# Varying a nanobody against dihydrofolate reductase

The surface of dihydrofolate reductase covered by this nanobody was mostly loops, with a few residues from helices and a strand. It offered a mixture of exposed backbone, nonpolar side chains and charged groups. Every structure and binding outcome described here came from a computational prediction, and none was measured.

Target sequence: MTWVGLIWAEAHGGVIGAEGGMPWHVPEDMAHFKEVTLGAPVVMGRKTWDSLPERFRPLAGRDNIVVTRQQDWSEEGARRAATVAEAVRGLDRAWIIGGAEIFRQVIGDADHLEVTELDLDVAGDAYAPDKTGWRLVDEGEWHTSRTGVRYRFLGYER

Starting nanobody: QVQLQESGGGLVQPGGSLRLSCAASGFTPGYDIMSWVRQAPGEGREWVSSIYILAHATYYADSVKGRFTIARDNVKNTLYLLMDSLKSDDTAVYYCARIYSTLAVSEYSWGQGTQVTVSS

The two are predicted to dock like this:
Amino acid sequence: MTWVGLIWAEAHGGVIGAEGGMPWHVPEDMAHFKEVTLGAPVVMGRKTWDSLPERFRPLAGRDNIVVTRQQDWSEEGARRAATVAEAVRGLDRAWIIGGAEIFRQVIGDADHLEVTELDLDVAGDAYAPDKTGWRLVDEGEWHTSRTGVRYRFLGYER
Amino acid sequence: QVQLQESGGGLVQPGGSLRLSCAASGFTPGYDIMSWVRQAPGEGREWVSSIYILAHATYYADSVKGRFTIARDNVKNTLYLLMDSLKSDDTAVYYCARIYSTLAVSEYSWGQGTQVTVSS
Repeated sequence: MTWVGLIWAEAHGGVIGAEGGMPWHVPEDMAHFKEVTLGAPVVMGRKTWDSLPERFRPLAGRDNIVVTRQQDWSEEGARRAATVAEAVRGLDRAWIIGGAEIFRQVIGDADHLEVTELDLDVAGDAYAPDKTGWRLVDEGEWHTSRTGVRYRFLGYER
Repeated sequence: QVQLQESGGGLVQPGGSLRLSCAASGFTPGYDIMSWVRQAPGEGREWVSSIYILAHATYYADSVKGRFTIARDNVKNTLYLLMDSLKSDDTAVYYCARIYSTLAVSEYSWGQGTQVTVSS
């Protein structure tokens, strides 16, 4: 069975995005994202793939898998899958990196949540999935980013 | 294309005040972040202050809290840094930056910088 982790950063109220991007800049979280996911397949929805600047598609050092119902979707550097189940078939582990709809679909079957909590109030249009039933097993200390936003890393399991 | 042009630097005595401006063009204001970053002679770049438009939030490095104020005029697309109670330690080239972030990367656009010198 594939080990499946979800990874995201969220502001107060569970905001994970706005207008196709992230309405914050926390370099330490970007470094964390890379460290956690490097060397493992990453699974994302098409909107998340499209949000990456073209020169950063695919994410280096990781097999990129894009989940879309569009049967003829094809982009250099990514494998298409119709569902998350298809995307992770035959893998030892995978990281789900977004977006909100993909997170909601898979959180019930995931093994781990890697969540960056941001001490920030910001308006958004994408939200973290419900974590009811998940147990906090790794609670990082609060740090202040070199850009001013306070953050901490949280690990959840069930 | 993003263009950023700083102005308003100069020579000032300790305890004095100065206002920096950064004229910005080539992007639509939104969820991007704008910042002031400074570099003293012989040192690396040091973050000074950021403004998050969608959050209506401002953040300051501890070294400038209570003395510096960041503001933005969305009509003119101009970023400001009001500096009060200046100290010799504030001597640096001040850069304006625009940051556009995704989950994996940030893209920075930088101005050319403006010199601030605080001399006793």

Residues are numbered sequentially along each chain, without an antibody numbering scheme. Each candidate was made from, and compared with, the best design so far, called the parent sequence.

## S101T

With S101T in CDR3, the candidate scored level with the parent sequence, so serine stayed. Both residues hydrogen-bonded to the backbone of target Met22 and Trp24. Threonine added packing against Met22 but gave up a hydrogen bond to target His25, perhaps an even trade.

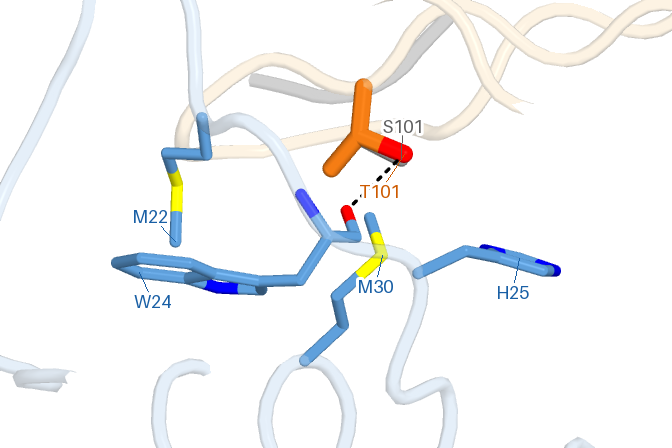
S101T, with the old side chain in gray, the new one in orange and target Met22, Trp24, His25 and Met30 in blue. Dashes in these pictures mark polar contacts in a single prediction; the text follows the consensus of the predictions, so the two can differ.

## Y100R and V105G

The CDR3 changes Y100R and V105G together scored above the parent sequence and were kept. Tyr100 had made no steady target contact, and arginine only grazed target Glu19. Val105 had rested against target Pro53 and Phe56, whereas glycine hardly met the target.

Nearby, binder Ala104 gained contact with target Phe56, and binder Ser106 formed a backbone hydrogen bond to target Arg55. Glycine's flexibility may have let the loop settle differently, but neither change was tested alone.

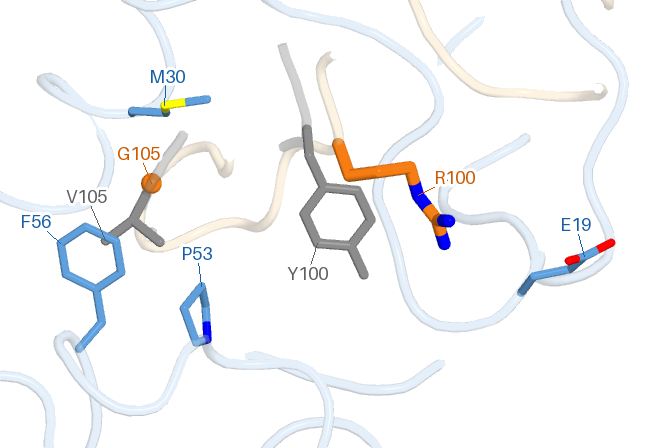
V105G and Y100R with target Glu19, Met30, Pro53 and Phe56.

## D32L

D32L in CDR1 scored above the parent sequence and was carried forward. Aspartate had no lasting partner on the target, while leucine packed against target Ala18, Glu19 and Pro23. A nonpolar side chain plausibly suited this patch of methyl group, glutamate stem and proline ring.

Binder Gly30 also gained a backbone hydrogen bond to target Glu19, and binder Arg100 bonded to the backbone of target Gly20 and Ser51. Binder Tyr31 lost some packing.

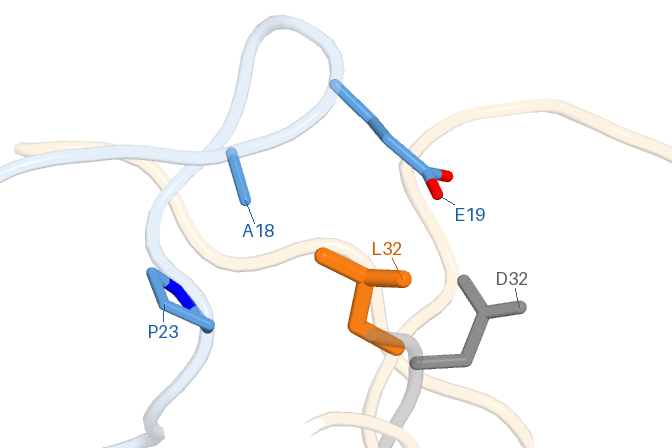
D32L beside target Ala18, Glu19 and Pro23.

## G30Y and L103M

Combining G30Y in CDR1 with L103M in CDR3 gave a candidate that scored far below the parent sequence. Tyrosine lay against target Glu19 without glycine's backbone hydrogen bond, and binder Leu32 lost target Ala18. Methionine kept leucine's contact with target Phe33 but exchanged target Leu52 for Thr48. The pair alone could not show how much each change cost.

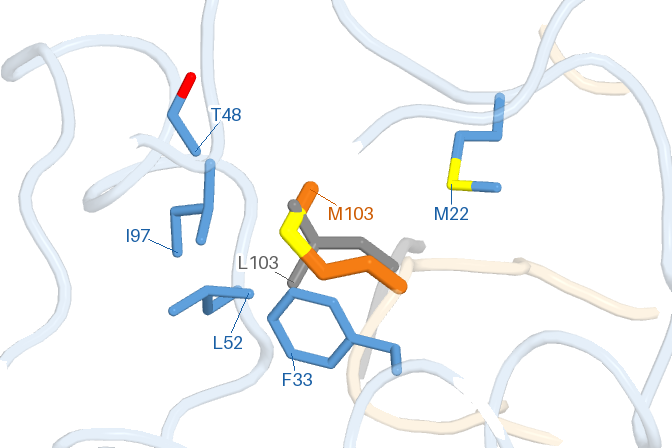
L103M among target Met22, Phe33, Thr48, Leu52 and Ile97.

## L54Y

The candidate carrying L54Y in CDR2 scored above the parent sequence and replaced it. Leu54 had formed a hydrogen bond with target Ala123, backbone to backbone. Tyrosine preserved it, packed against Ala123 and target Glu19, and hydrogen-bonded to Glu19. A ring tipped with a hydroxyl seemed well suited to spanning these two target loops, apparently outweighing the hydrogen bonds lost by binder Arg100 and Tyr108.

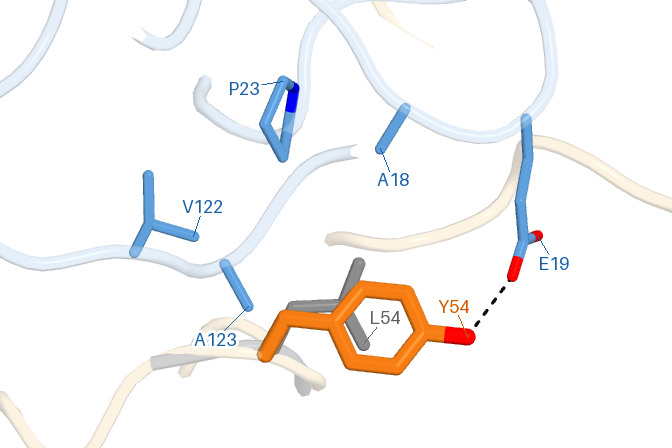
L54Y with target Ala18, Glu19, Pro23, Val122 and Ala123.

## L32Y

L32Y scored far below the parent sequence. Where leucine had covered target Ala18, Glu19 and Pro23, tyrosine found no stable contact. Binder Tyr54 also lost its hold on target Glu19 and its backbone bond with target Ala123. The ring probably fitted the patch poorly, with effects reaching into CDR2.

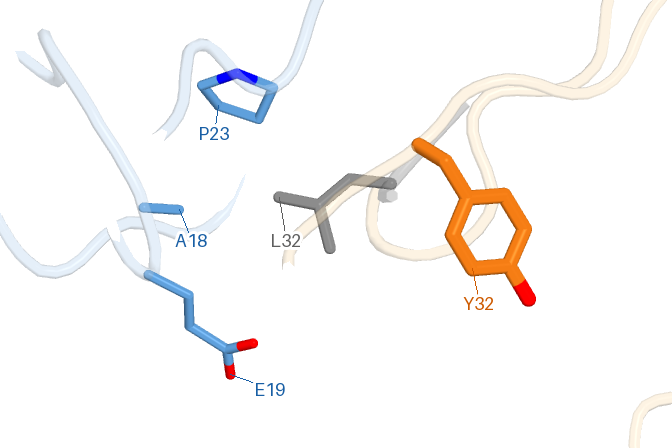
L32Y near target Ala18, Glu19 and Pro23.

## A104Y

In CDR3, A104Y scored below the parent sequence. Alanine had touched target Phe56, and tyrosine extended that to target Phe33, Lys34 and Leu59, while binder Leu103 lost target Leu52. The contacts did not clearly explain the drop, a reminder that touching more of the target need not improve a design.

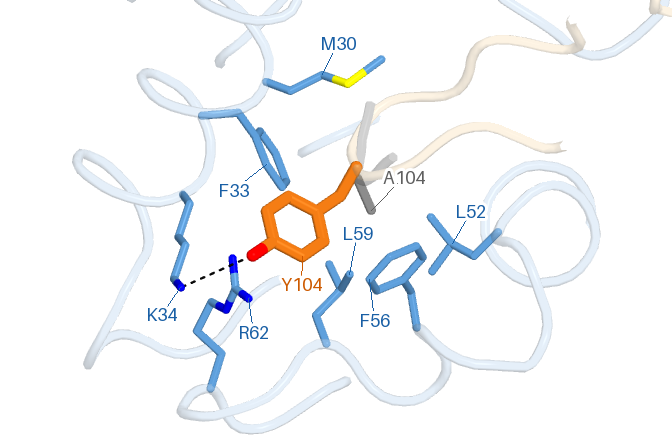
A104Y among target residues including Phe33, Lys34, Leu52, Phe56 and Leu59.

## Y59F

The CDR2 change Y59F scored about the same as the parent sequence and was not adopted. Both rings lay against target Gly148 and Val149, and phenylalanine also reached target Leu120. The hydroxyl therefore seemed to contribute little here.

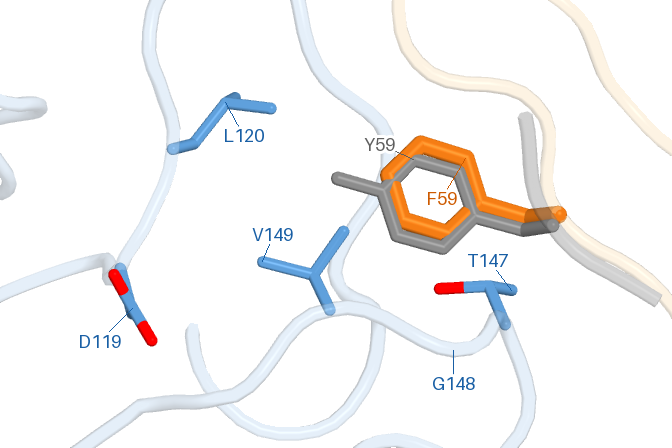
Y59F with target Asp119, Leu120, Thr147, Gly148 and Val149.

## Y54R

With Y54R, the candidate scored far below the parent sequence. Arginine formed a salt bridge with target Glu19 but lost tyrosine's packing and backbone bond with target Ala123. Binder Gly30 also lost its bond to Glu19. Pairing charges on one target loop apparently could not replace a link between two.

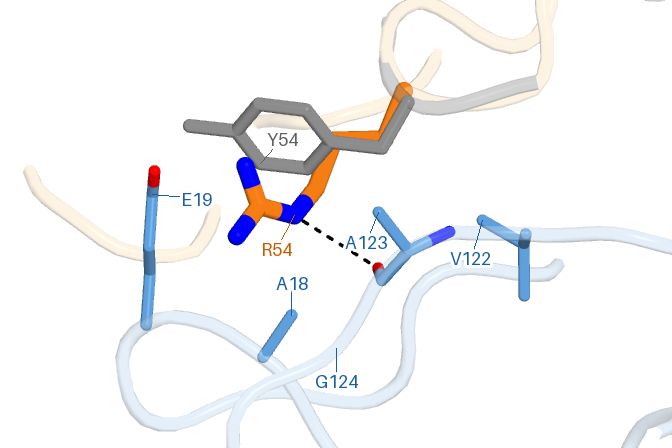
Y54R beside target Ala18, Glu19, Val122, Ala123 and Gly124.

## I33H and G105V

I33H in CDR1, paired with the reversion G105V in CDR3, scored far below the parent sequence. Histidine touched target Trp24 and His25 as isoleucine had, and valine regained target Pro53 and Phe56. However, binder Gly30 lost its bond to target Glu19, and binder Leu32 came away from target Ala18 and Pro23. A disturbed CDR1 may explain the result, though the two changes' effects could not be separated.

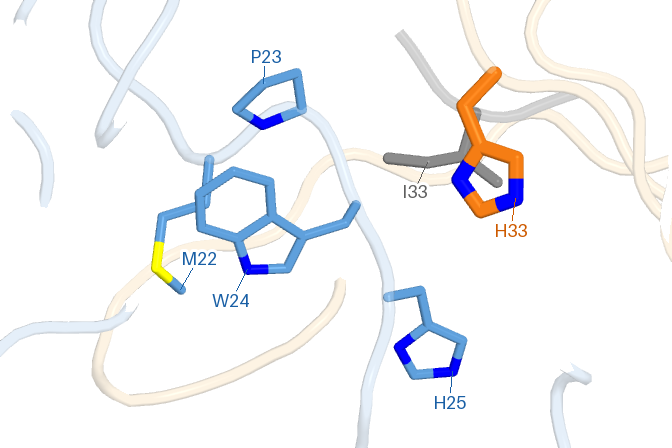
I33H with target Met22, Pro23, Trp24 and His25.

## P29H and Y54W

Together, P29H in CDR1 and Y54W in CDR2 scored far below the parent sequence. Binder position 29 only brushed target Glu19 with either residue. Tryptophan packed against target Ala123 and Gly124 but lacked tyrosine's contacts with Glu19 and its backbone bond to Ala123. That suggested an aromatic ring alone was insufficient, although P29H may have contributed.

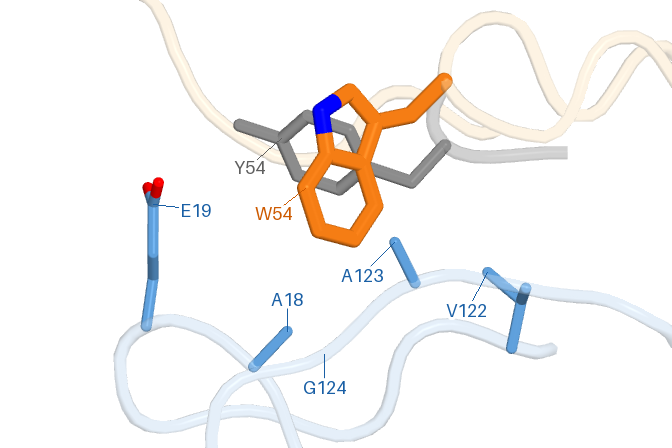
Y54W near target Ala18, Glu19, Val122, Ala123 and Gly124.

## Y54R and T102Y

A candidate joining Y54R to the CDR3 change T102Y scored far below the parent sequence. Arginine now scarcely reached target Glu19, and binder Gly30 and Leu32 both lost contacts. Tyr102 kept threonine's packing against target Pro53 and added target Gly21 and Phe56. Since Y54R had already fared badly alone, this showed only that T102Y did not rescue it.

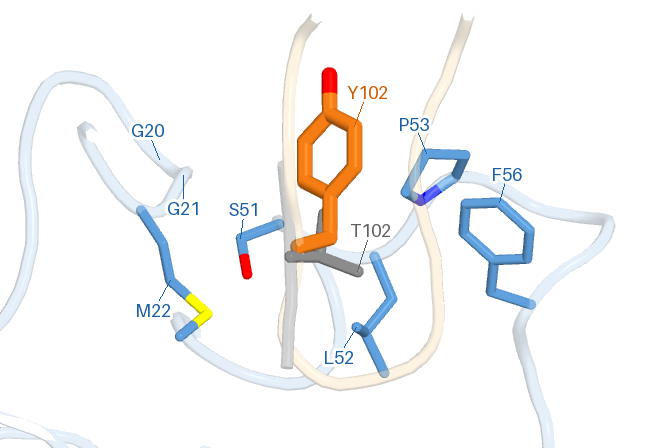
T102Y among target residues including Gly21, Pro53 and Phe56.

## L32P and S101T

L32P with S101T scored far below the parent sequence. Proline retained only target Pro23 from leucine's patch, while threonine kept serine's bonds to the target backbone and again packed against target Met22. S101T had been neutral in the starting design, so the likelier cause was proline, with its shorter reach and constrained backbone.

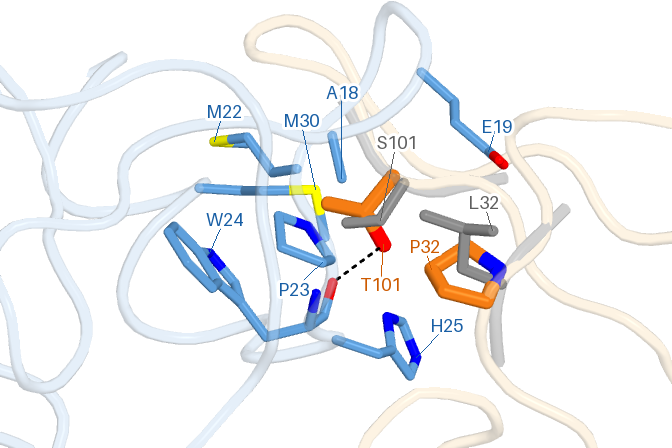
S101T and L32P with target residues including Ala18, Glu19, Met22, Pro23 and Trp24.

## E107W

The CDR3 change E107W scored far below the parent sequence. Glutamate had rested against target Pro53. With tryptophan, the nanobody could not be placed reliably on the target, so no contacts were available to explain the loss.

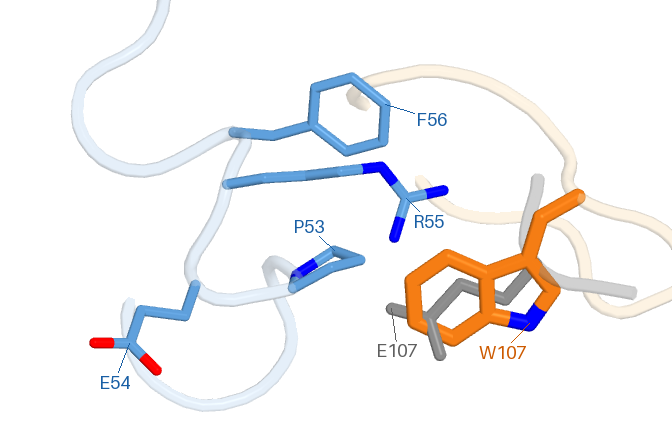
E107W with target Pro53, Glu54, Arg55 and Phe56.

## L32V

L32V produced a candidate that scored far below the parent sequence. Valine kept none of leucine's steady contacts, and binder Tyr54 lost its hydrogen bonds to target Glu19 and Ala123. Valine is nonpolar too, but it is shorter and branches nearer the backbone. Taken with the tyrosine result, this pointed to a need for leucine's particular length and shape.

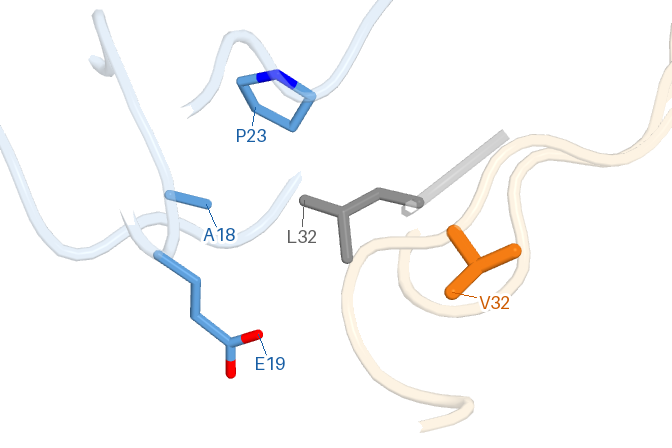
L32V beside target Ala18, Glu19 and Pro23.

## Y54V

Y54V scored far below the parent sequence. Valine packed against target Val122 and Ala123, but tyrosine's contacts with target Glu19 and its backbone bond to Ala123 disappeared. Like arginine and tryptophan, it seemed unable to hold both target loops.

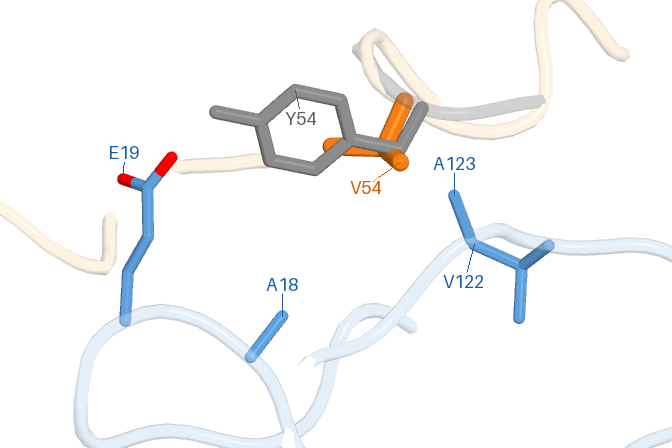
Y54V with target Ala18, Glu19, Val122 and Ala123.

## G30Y

On its own, G30Y scored far below the parent sequence. Packing against target Glu19 again replaced glycine's backbone hydrogen bond. Binder Leu32 lost target Ala18, and binder Tyr54 lost target Ala123. Glycine may allow a CDR1 shape that a bulky residue disrupts, which could also account for the earlier result with L103M.

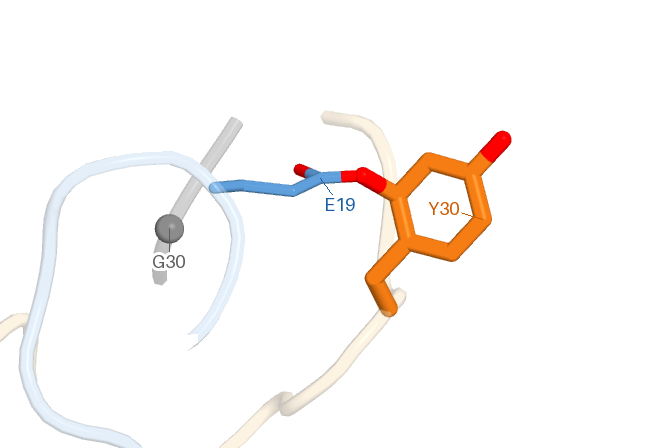
G30Y near target Glu19, with the old binder laid onto the new pose.

## The final design: D32L, L54Y, Y100R and V105G

The best design carried D32L, L54Y, Y100R and V105G. It scored far above the starting nanobody, and its interface was predicted with confidence.

Final sequence: QVQLQESGGGLVQPGGSLRLSCAASGFTPGYLIMSWVRQAPGEGREWVSSIYIYAHATYYADSVKGRFTIARDNVKNTLYLLMDSLKSDDTAVYYCARIRSTLAGSEYSWGQGTQVTVSS

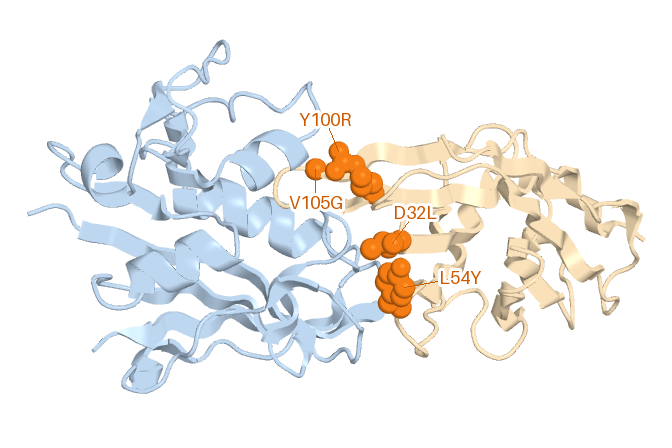
The whole final complex, with the target in pale blue, the binder in pale orange and the side chains that differ from the start as orange spheres.

## What this target wants from a binder

The predictions favored a cluster of binder residues around target Glu19. Gly30 supplied a backbone hydrogen bond, Leu32 fitted against target Ala18, Glu19 and Pro23, and Tyr54 linked Glu19 to target Ala123. Replacing one often disturbed another.

In CDR3, they favored Arg100 and Gly105 as a pair, and alanine over tyrosine at position 104. Serine or threonine served at 101, bonding to the backbone of target Met22 and Trp24. In CDR2, either tyrosine or phenylalanine served at 59. Binder Trp47, Tyr52, Ala55 and Ser106 also made contacts but were never varied, while Ile33, Thr102 and Leu103 were changed only alongside other positions, leaving their preferences open.

The predictions disfavored tyrosine at binder position 30, tryptophan at 107, and every tested alternative to Leu32 or Tyr54. Extra packing or a new salt bridge did not improve predicted binding when the cluster around target Glu19 came apart.